# Fitting a minibinder to phosphoglycolate phosphatase

A phenylalanine on a helix of phosphoglycolate phosphatase, from a Deltaproteobacteria bacterium, offers its aromatic ring to a 69-residue minibinder. The binder's helix 4 lies against that ring, while its helix 3 crosses a more charged part of the target. All structures and binding outcomes described here come from computation rather than measurement.

Target sequence: MKPKVWVFDLDGTLVDSAPSIVLAVNRTLETLSRPPLPLSAVREMIGEGAFTLVVRALEASGGQGALNPQEVTQRFLEIYRVMEAEGTTAFPGAETLLRSLSEKQLPVGLCTNKPDVPTQQVLTRLGWTSLFGAVLGGDARPYRKPDPRHLQDVIDALGGGPAVMIGDSITDLRAAKAARVPCVLITHGYSVEDVATLGADAVVASLHEVPGAVARL

Starting binder: MKTEKEKLEEELKELQPEFEKVFEKMSPYEQEFTIDQYEKFKKRYPGLSKEEIAIWFLPNAEYERKYSI

Co-folded model of the target and the binder:
Amino acid sequence: MKPKVWVFDLDGTLVDSAPSIVLAVNRTLETLSRPPLPLSAVREMIGEGAFTLVVRALEASGGQGALNPQEVTQRFLEIYRVMEAEGTTAFPGAETLLRSLSEKQLPVGLCTNKPDVPTQQVLTRLGWTSLFGAVLGGDARPYRKPDPRHLQDVIDALGGGPAVMIGDSITDLRAAKAARVPCVLITHGYSVEDVATLGADAVVASLHEVPGAVARL
Amino acid sequence: MKTEKEKLEEELKELQPEFEKVFEKMSPYEQEFTIDQYEKFKKRYPGLSKEEIAIWFLPNAEYERKYSI
């Protein structure tokens, strides 16, 4: 299969959001007069949602004590909203892949559950705004992944035709399967499930492998 | 007769009125995913009371919808 339209997830696929999450966790702990946690420790806490992340961070930094974890989660989310783009970095091979597709004049889209504003902030910080012909964040529509319409709307904005979805989680796969779009899943992201077992059309360990995997679909 | 998924959906919607409103605005695909996450949560943490489930599960389901974490 030779897709025209390439659609990517953002967090866990093209960008590593773990550093920005770690910064926000440690800023949150600072407001509680707690020492920061190591980056490696916090990275292992990601993937099961913000409340779970906060509970685990409190446990690792002196225990929950009298703190209300729902209130701490709210504070974390307020801090994270402000700091989200600051610590986000590209995964190896992301920029090379995106620029290669641009040079080939292939339409590229972004289908992410991250809201539109923080999505654009990340793209602006990385200098990637011009590399996407369509970007739909999680609040762009009254529906989002795993709803296939989120993915289909990105494809339609790029002119339609044969497409591929590249992501890192079951929500990417579910949206792609429901849209009848081939899906490549990458293992370097934040899925708590073993990505290799989910039934994607291909599974790769890095973005460098994506062009070859797509060619073999 | 109700399926296991239908029973889980009813349980989920009864946890808090505020969350029921959020859940009702989700598309059927998002609802199915939320029910699946609820099922996994219950299996991971058996023995939690209804009140404990509301405290631990619902914030993740709601905050992840807004903040992608």

Each candidate is made from the best design so far, called the parent, and compared with it. Substitutions are always in the binder.

## 1. Glu32→Thr/Ile55→Met/Ile69→Leu

Glu32 in helix 3 grazes target Arg174, Ile55 in helix 4 rests on target Gln70, and the terminal Ile69 meets target Ala50, Phe76 and Tyr80. As a result of these substitutions, predicted affinity decreases sharply. No reliable bound arrangement emerges, so the loss cannot be traced to any one change.

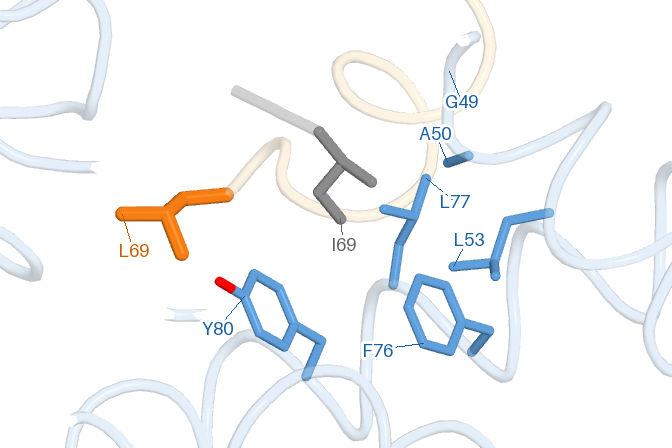
Ile69→Leu overlaid on the parent's pose near target Ala50, Phe76 and Tyr80, with the old side chain gray, the new one orange and target residues blue. Throughout, dashed lines are the polar contacts of just the one model drawn; the text follows the consensus of the predictions, so the two can differ.

## 2. Tyr29→Leu/Trp56→Met/Tyr63→Gln

Tyr29 in helix 3 lies against target Asp147, Pro148 and Ala178. In helix 4, Trp56 covers target Phe51 and Val55, and Tyr63 meets target Thr73 and Leu77. Predicted binding, given these substitutions, drops steeply. The binder cannot be placed with confidence, perhaps because removing three aromatic side chains sacrifices too much packing.

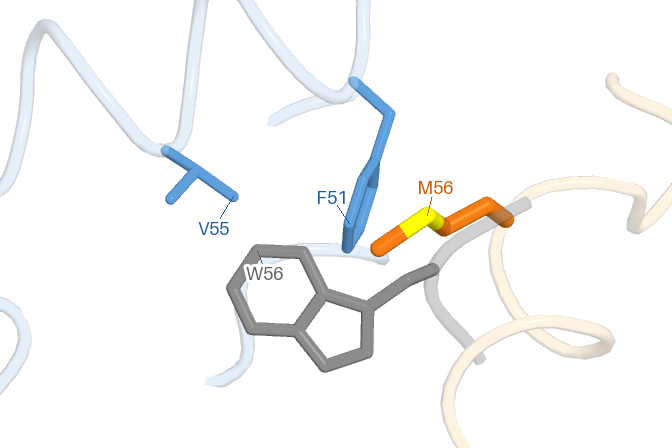
Trp56→Met overlaid on the parent's pose beside target Phe51 and Val55.

## 3. Asp36→Val

Asp36 in helix 3 forms a salt bridge with target Arg174. With valine there, the binder is expected to bind far less avidly. No dependable pose remains, but this time the responsible substitution is isolated. Valine cannot pair with arginine and is also a mediocre helix former, and either could contribute.

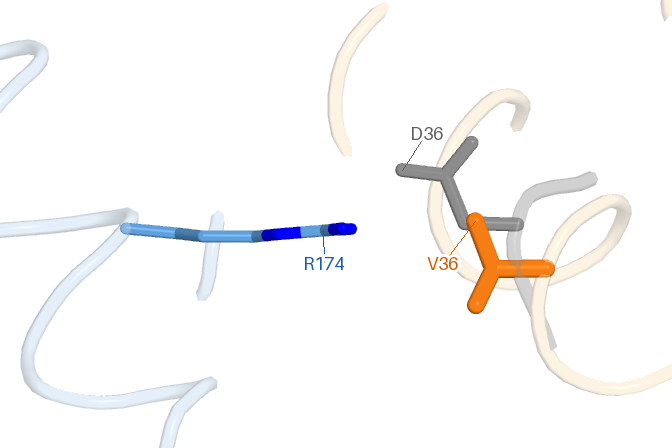
Asp36→Val beside target Arg174.

## 4. Glu30→Lys/Trp56→Val/Glu64→Tyr

Glu30 in helix 3 engages both the charge and the backbone of target Arg144. Trp56 covers target Phe51 and Val55, while Glu64 has no lasting partner. The predicted effect is that binding gets much weaker. The pose is unresolved, though a lysine facing arginine and a much smaller side chain at position 56 are both plausible costs.

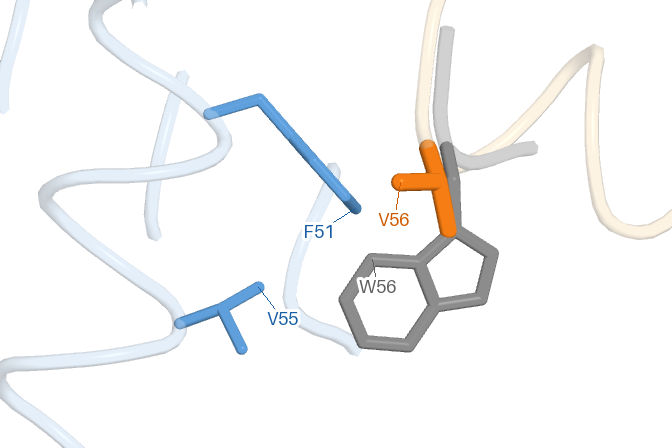
Trp56→Val overlaid on the parent's pose near target Phe51 and Val55.

## 5. Thr3→Glu/Trp56→Met

Thr3, in the binder's opening loop, makes no consistent contact, whereas Trp56 leans on target Phe51 and Val55. This variant is one to drop, as it is predicted to bind far worse. It finds no convincing placement. Losing tryptophan in this parent is the natural suspect, but an indirect effect of Glu3 cannot be excluded.

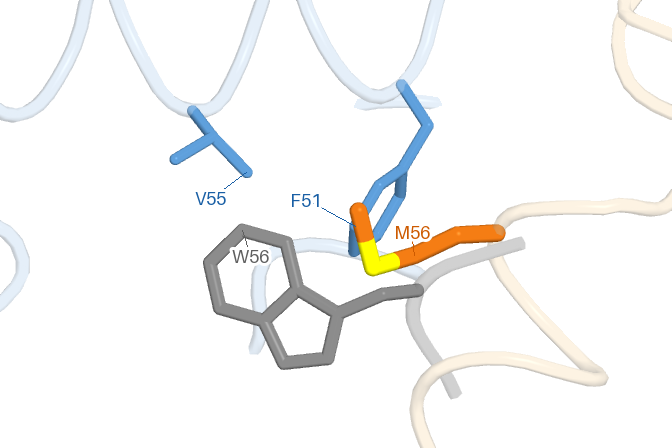
Trp56→Met superimposed on the parent's pose, with target Phe51 and Val55.

## 6. Phe33→Tyr/Arg44→Lys/Trp56→Phe

In helix 3, Phe33 sits against target Pro146 and Arg174, and Arg44 pairs with target Glu48. Trp56 still covers target Phe51 and Val55. As a result of the substitutions, computed affinity decreases greatly. There is no trustworthy complex to explain why, but keeping each residue's chemical class evidently guarantees little.

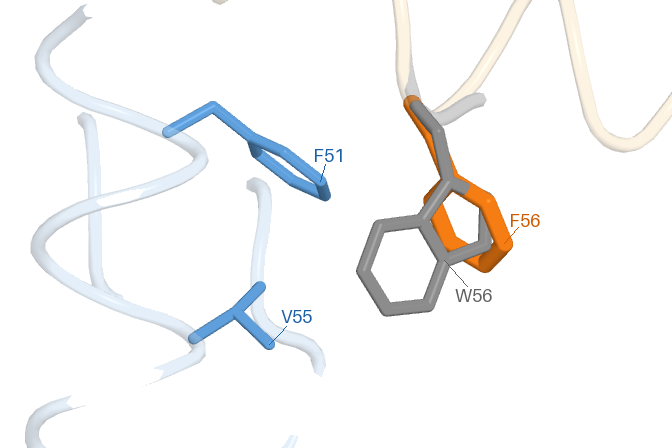
Trp56→Phe overlaid on the parent's pose beside target Phe51 and Val55.

## 7. Trp56→Met/Arg65→Tyr/Ile69→Phe

Trp56 contacts target Phe51 and Val55, Arg65 in helix 4 presses against the like-charged target Arg144, and Ile69 meets target Ala50, Phe76 and Tyr80. Modelled binding, given these changes, stays about level, and the starting design remains the parent.

Met56 only brushes target Phe51 and Thr52, and Tyr65 grazes target Asn113. Phe69 keeps the old contacts, adds target Ile21, Gly49 and Leu77, and makes a backbone hydrogen bond to target Gly47. This broader packing, or relief of the charge repulsion, may offset the lost tryptophan.

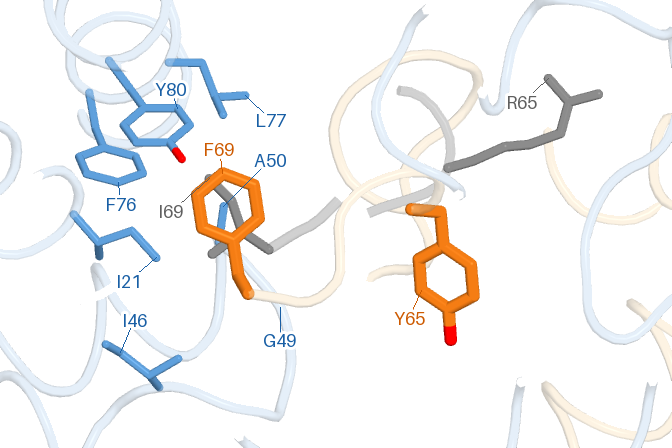
Ile69→Phe/Arg65→Tyr, with target Ile21, Ala50, Phe76, Leu77 and Tyr80.

## 8. Glu32→Asp/Pro59→His

Glu32 scarcely reaches target Arg174, while Pro59, within helix 4, touches target Phe51 and Gln70. With this pair, the binder is predicted to bind far more avidly, and the candidate becomes the parent.

Both new residues keep much the same contacts. Elsewhere, binder Phe33 gains target Ile170, and binder Tyr45 and Asn60 gain hydrogen bonds to target Glu48, the latter to its backbone. Proline cannot donate a helical hydrogen bond, so replacing it may let helix 4 settle better, although Asp32 could share the credit.

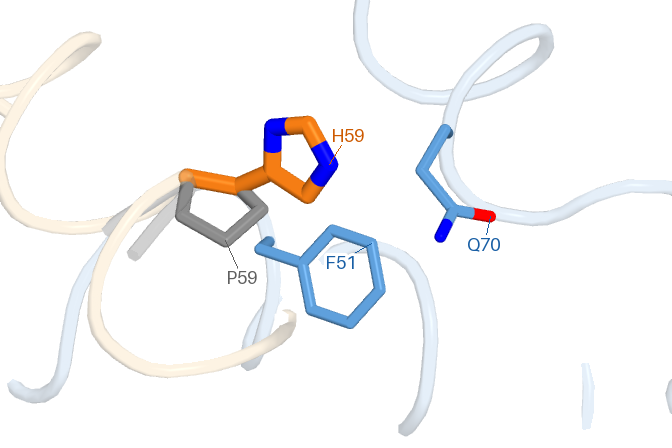
Pro59→His beside target Phe51 and Gln70.

## 9. Tyr45→His/Trp56→Met/Ile69→Phe

In the new parent, loop residue Tyr45 hydrogen-bonds to target Glu48, Trp56 covers target Phe51, Thr52 and Val55, and Ile69 meets target Ile21, Phe76 and Tyr80. The computed effect is that binding gets stronger, and all three substitutions are carried forward.

His45 and Met56 preserve their predecessors' contacts, while Phe69 lies against target Ala50, Leu53, Phe76 and Leu77. Binder Phe41 also gains target Glu48, and binder Arg44 gains target Val192. Both candidates that tolerate Met56 contain Phe69, which suggests, without proving, that the ring suits this hydrophobic pocket.

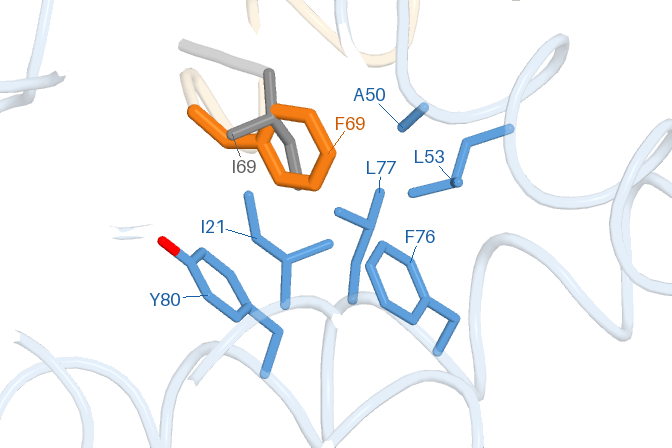
Ile69→Phe among target Ile21, Ala50, Leu53, Phe76, Leu77 and Tyr80.

## 10. Phe41→Leu/Met56→Gln/Tyr67→Leu

Phe41 in helix 3 rests on target Glu48, Met56 on target Phe51, Thr52 and Val55, and Tyr67 in helix 4 on target Leu77. This variant is discarded, with much worse predicted binding.

Leu41 hardly reaches its old partner. Gln56 hydrogen-bonds to target Thr52 but loses Val55, and Leu67 adds target Tyr80. The new contacts may be poor compensation for thinner packing at positions 41 and 56.

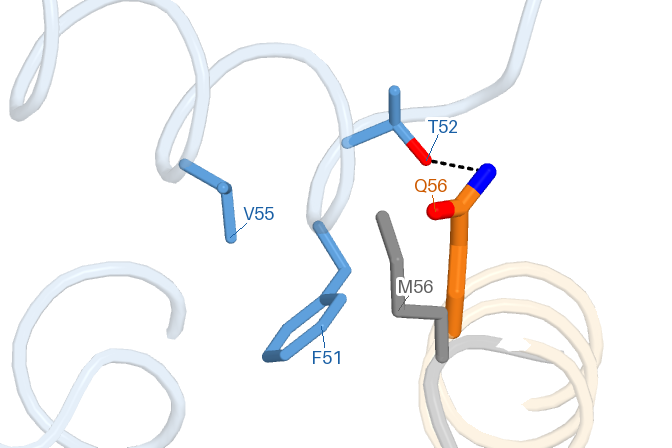
Met56→Gln beside target Phe51, Thr52 and Val55.

## 11. Ala61→Val

Ala61 in helix 4 has no persistent contact with the target. After this substitution, predicted affinity roughly holds, and the parent is retained. Val61 finds no partner either, so its added bulk probably has nothing to offer the interface.

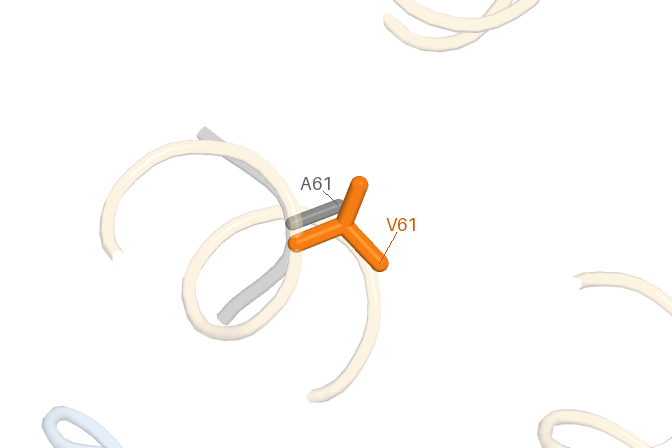
Ala61→Val, with no target residue near enough to draw.

## 12. Phe41→Tyr/His45→Met/His59→Glu

Phe41 and His45 both touch target Glu48, with His45 also hydrogen-bonding to it. His59 lies against target Phe51 and hydrogen-bonds to target Gln70. Predicted binding, given these substitutions, drops a long way.

Tyr41 gains a hydrogen bond to target Thr52, but Met45 only skims the surface, and Glu59 keeps its packing without the bond to target Gln70. Losing the histidines' polar contacts is a reasonable explanation, though neither is tested alone.

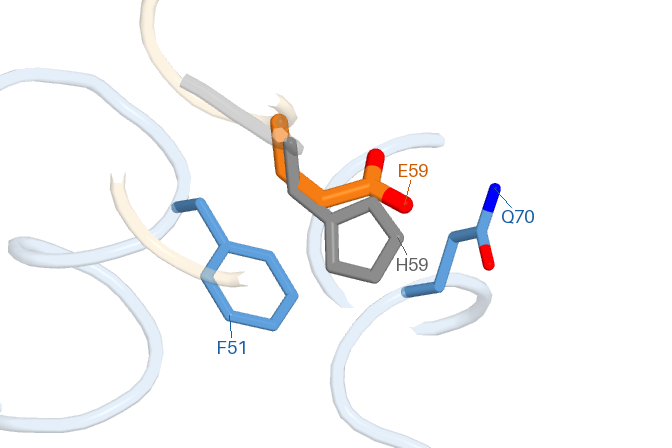
His59→Glu beside target Phe51 and Gln70.

## 13. Glu30→Trp

Glu30 now hydrogen-bonds to the backbone of target Arg144 and sits near the like-charged target Asp147. With tryptophan there, the binder is expected to bind much less avidly.

Trp30 keeps the hydrogen bond and spreads over target Arg144, Lys145 and Pro146. These contacts do not explain the loss. Covering a charged loop with a large ring may carry a cost in displaced water.

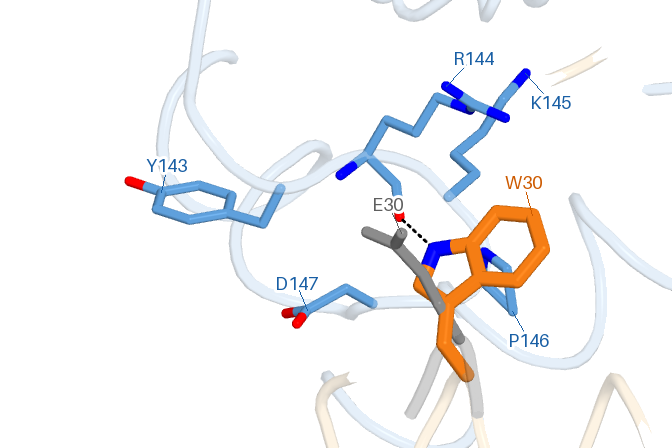
Glu30→Trp beside the target stretch from Tyr143 to Asp147.

## 14. Glu30→Asp/Phe33→Thr/Tyr63→Lys

Glu30 reaches the backbone of target Arg144, and Phe33 meets target Pro146, Ile170 and Arg174. Tyr63 nestles against target Phe51, Thr73 and Leu77 and bonds to the backbone of target Gln70. The predicted effect is that binding gets far weaker. No credible pose is found, possibly because both interface helices lose an aromatic anchor.

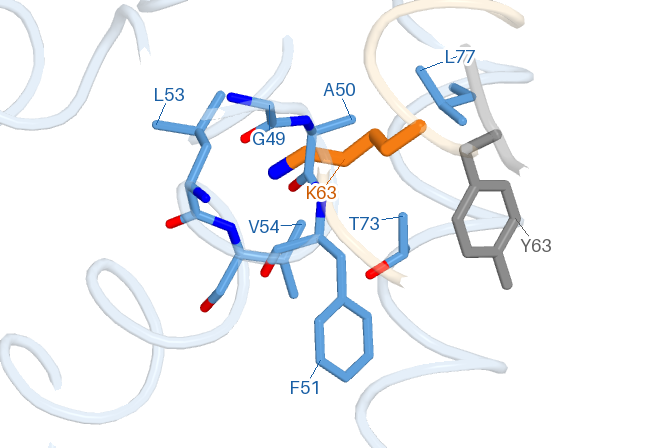
Tyr63→Lys overlaid on the parent's pose near target Phe51, Thr73 and Leu77.

## 15. Asn60→Asp/Arg65→Tyr

Asn60 in helix 4 hydrogen-bonds to the target backbone at Glu48, Ala50, Phe51 and Thr52, and to the Thr52 side chain. Arg65 has no stable partner in this parent. The variant is set aside, being predicted to bind far worse.

Asp60 keeps only the bonds to target Ala50 and Phe51, while Tyr65 rests on target Arg144. An amide both donates and accepts hydrogen bonds, whereas a carboxylate only accepts and is costly to bury. That may explain the loss, although Tyr65 could contribute.

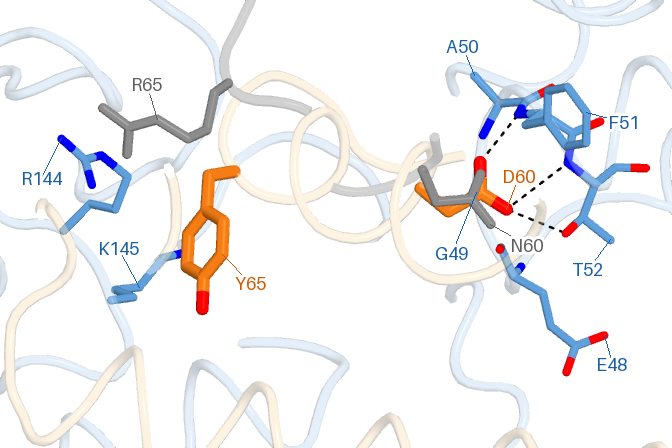
Asn60→Asp/Arg65→Tyr, with target Glu48 through Thr52, Arg144 and Lys145.

## 16. Ser68→Gly

Ser68, in the binder's tail, touches target Pro115. As a result of this substitution, predicted affinity increases, and the candidate becomes the parent.

Gly68 only grazes target Asn113 and Pro115, but neighbouring binder Tyr67 gains a hydrogen bond to target Gln74. Glycine permits backbone angles that other residues resist, which may help the flanking rings seat themselves.

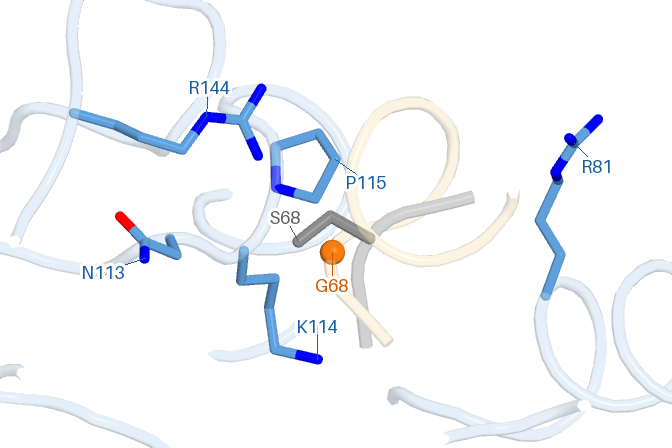
Ser68→Gly near target Asn113, Lys114 and Pro115.

## 17. Glu30→Ile/Asn60→Gln

Glu30 lies against target Arg144 and near Asp147, while Asn60 holds its network from target Glu48 to Thr52. Computed binding, given this pair, drops, and the parent stands.

Ile30 shifts onto target Pro146 and Asp147, and binder Ser27 and Tyr29 lose their contacts with that aspartate. Gln60 retains most backbone bonds but loses those to the target's Glu48 backbone and Thr52 side chain. The longer amide may fit less precisely, though either substitution could be responsible.

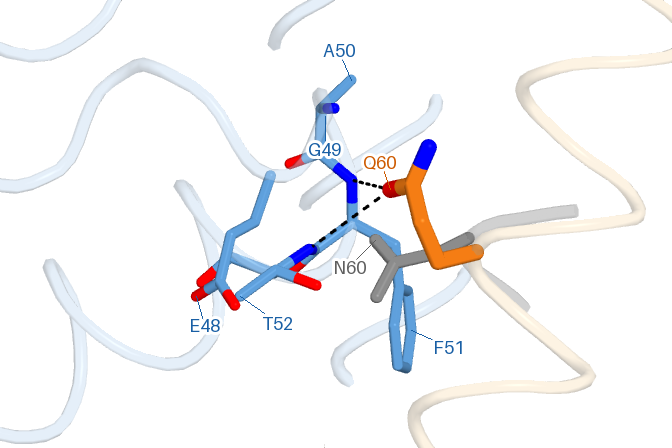
Asn60→Gln beside target Glu48 through Thr52.

## What this target wants from a binder

The best design is candidate 16, which carries Glu32→Asp/Tyr45→His/Trp56→Met/Pro59→His/Ser68→Gly/Ile69→Phe. It is predicted to bind far better than the start, with a confidently modelled interface.

Final binder: MKTEKEKLEEELKELQPEFEKVFEKMSPYEQDFTIDQYEKFKKRHPGLSKEEIAIMFLHNAEYERKYGF

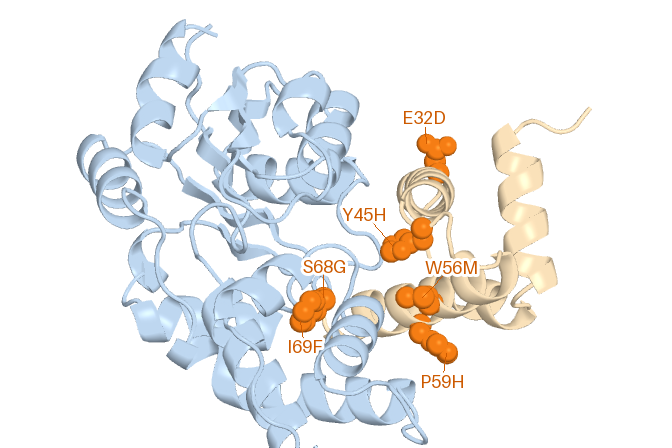
The final complex, with the target pale blue, the binder pale orange and side chains that differ from the start as orange spheres.

Around target Phe51, the predictions favor close packing by binder Met56, His59 and Tyr63, with the short amide of Asn60 bonding to the adjacent target backbone. Histidine in place of proline at 59 accompanies the largest gain, together with Asp32. At the tail, they favor a flexible Gly68 between Tyr67 and an aromatic residue at 69, which fills the pocket lined by target Ile21, Ala50, Leu53, Phe76, Leu77 and Tyr80.

Along helix 3, the favored design combines rings with complementary charges. Binder Tyr29 and Phe33 cover the target's Pro146 to Pro148 loop, Asp32 and Asp36 pair with target Arg174, and Lys40 pairs with target Glu193. Binder Phe41, Arg44 and the following loop's His45 surround target Glu48.

The predictions argue most directly against valine at binder position 36 and tryptophan at 30. Less directly, they discourage other replacements of Glu30, altering the charge or length of Asn60, stripping the interface tyrosines at 29, 63 and 67, and shrinking Trp56 without supporting changes such as Phe69.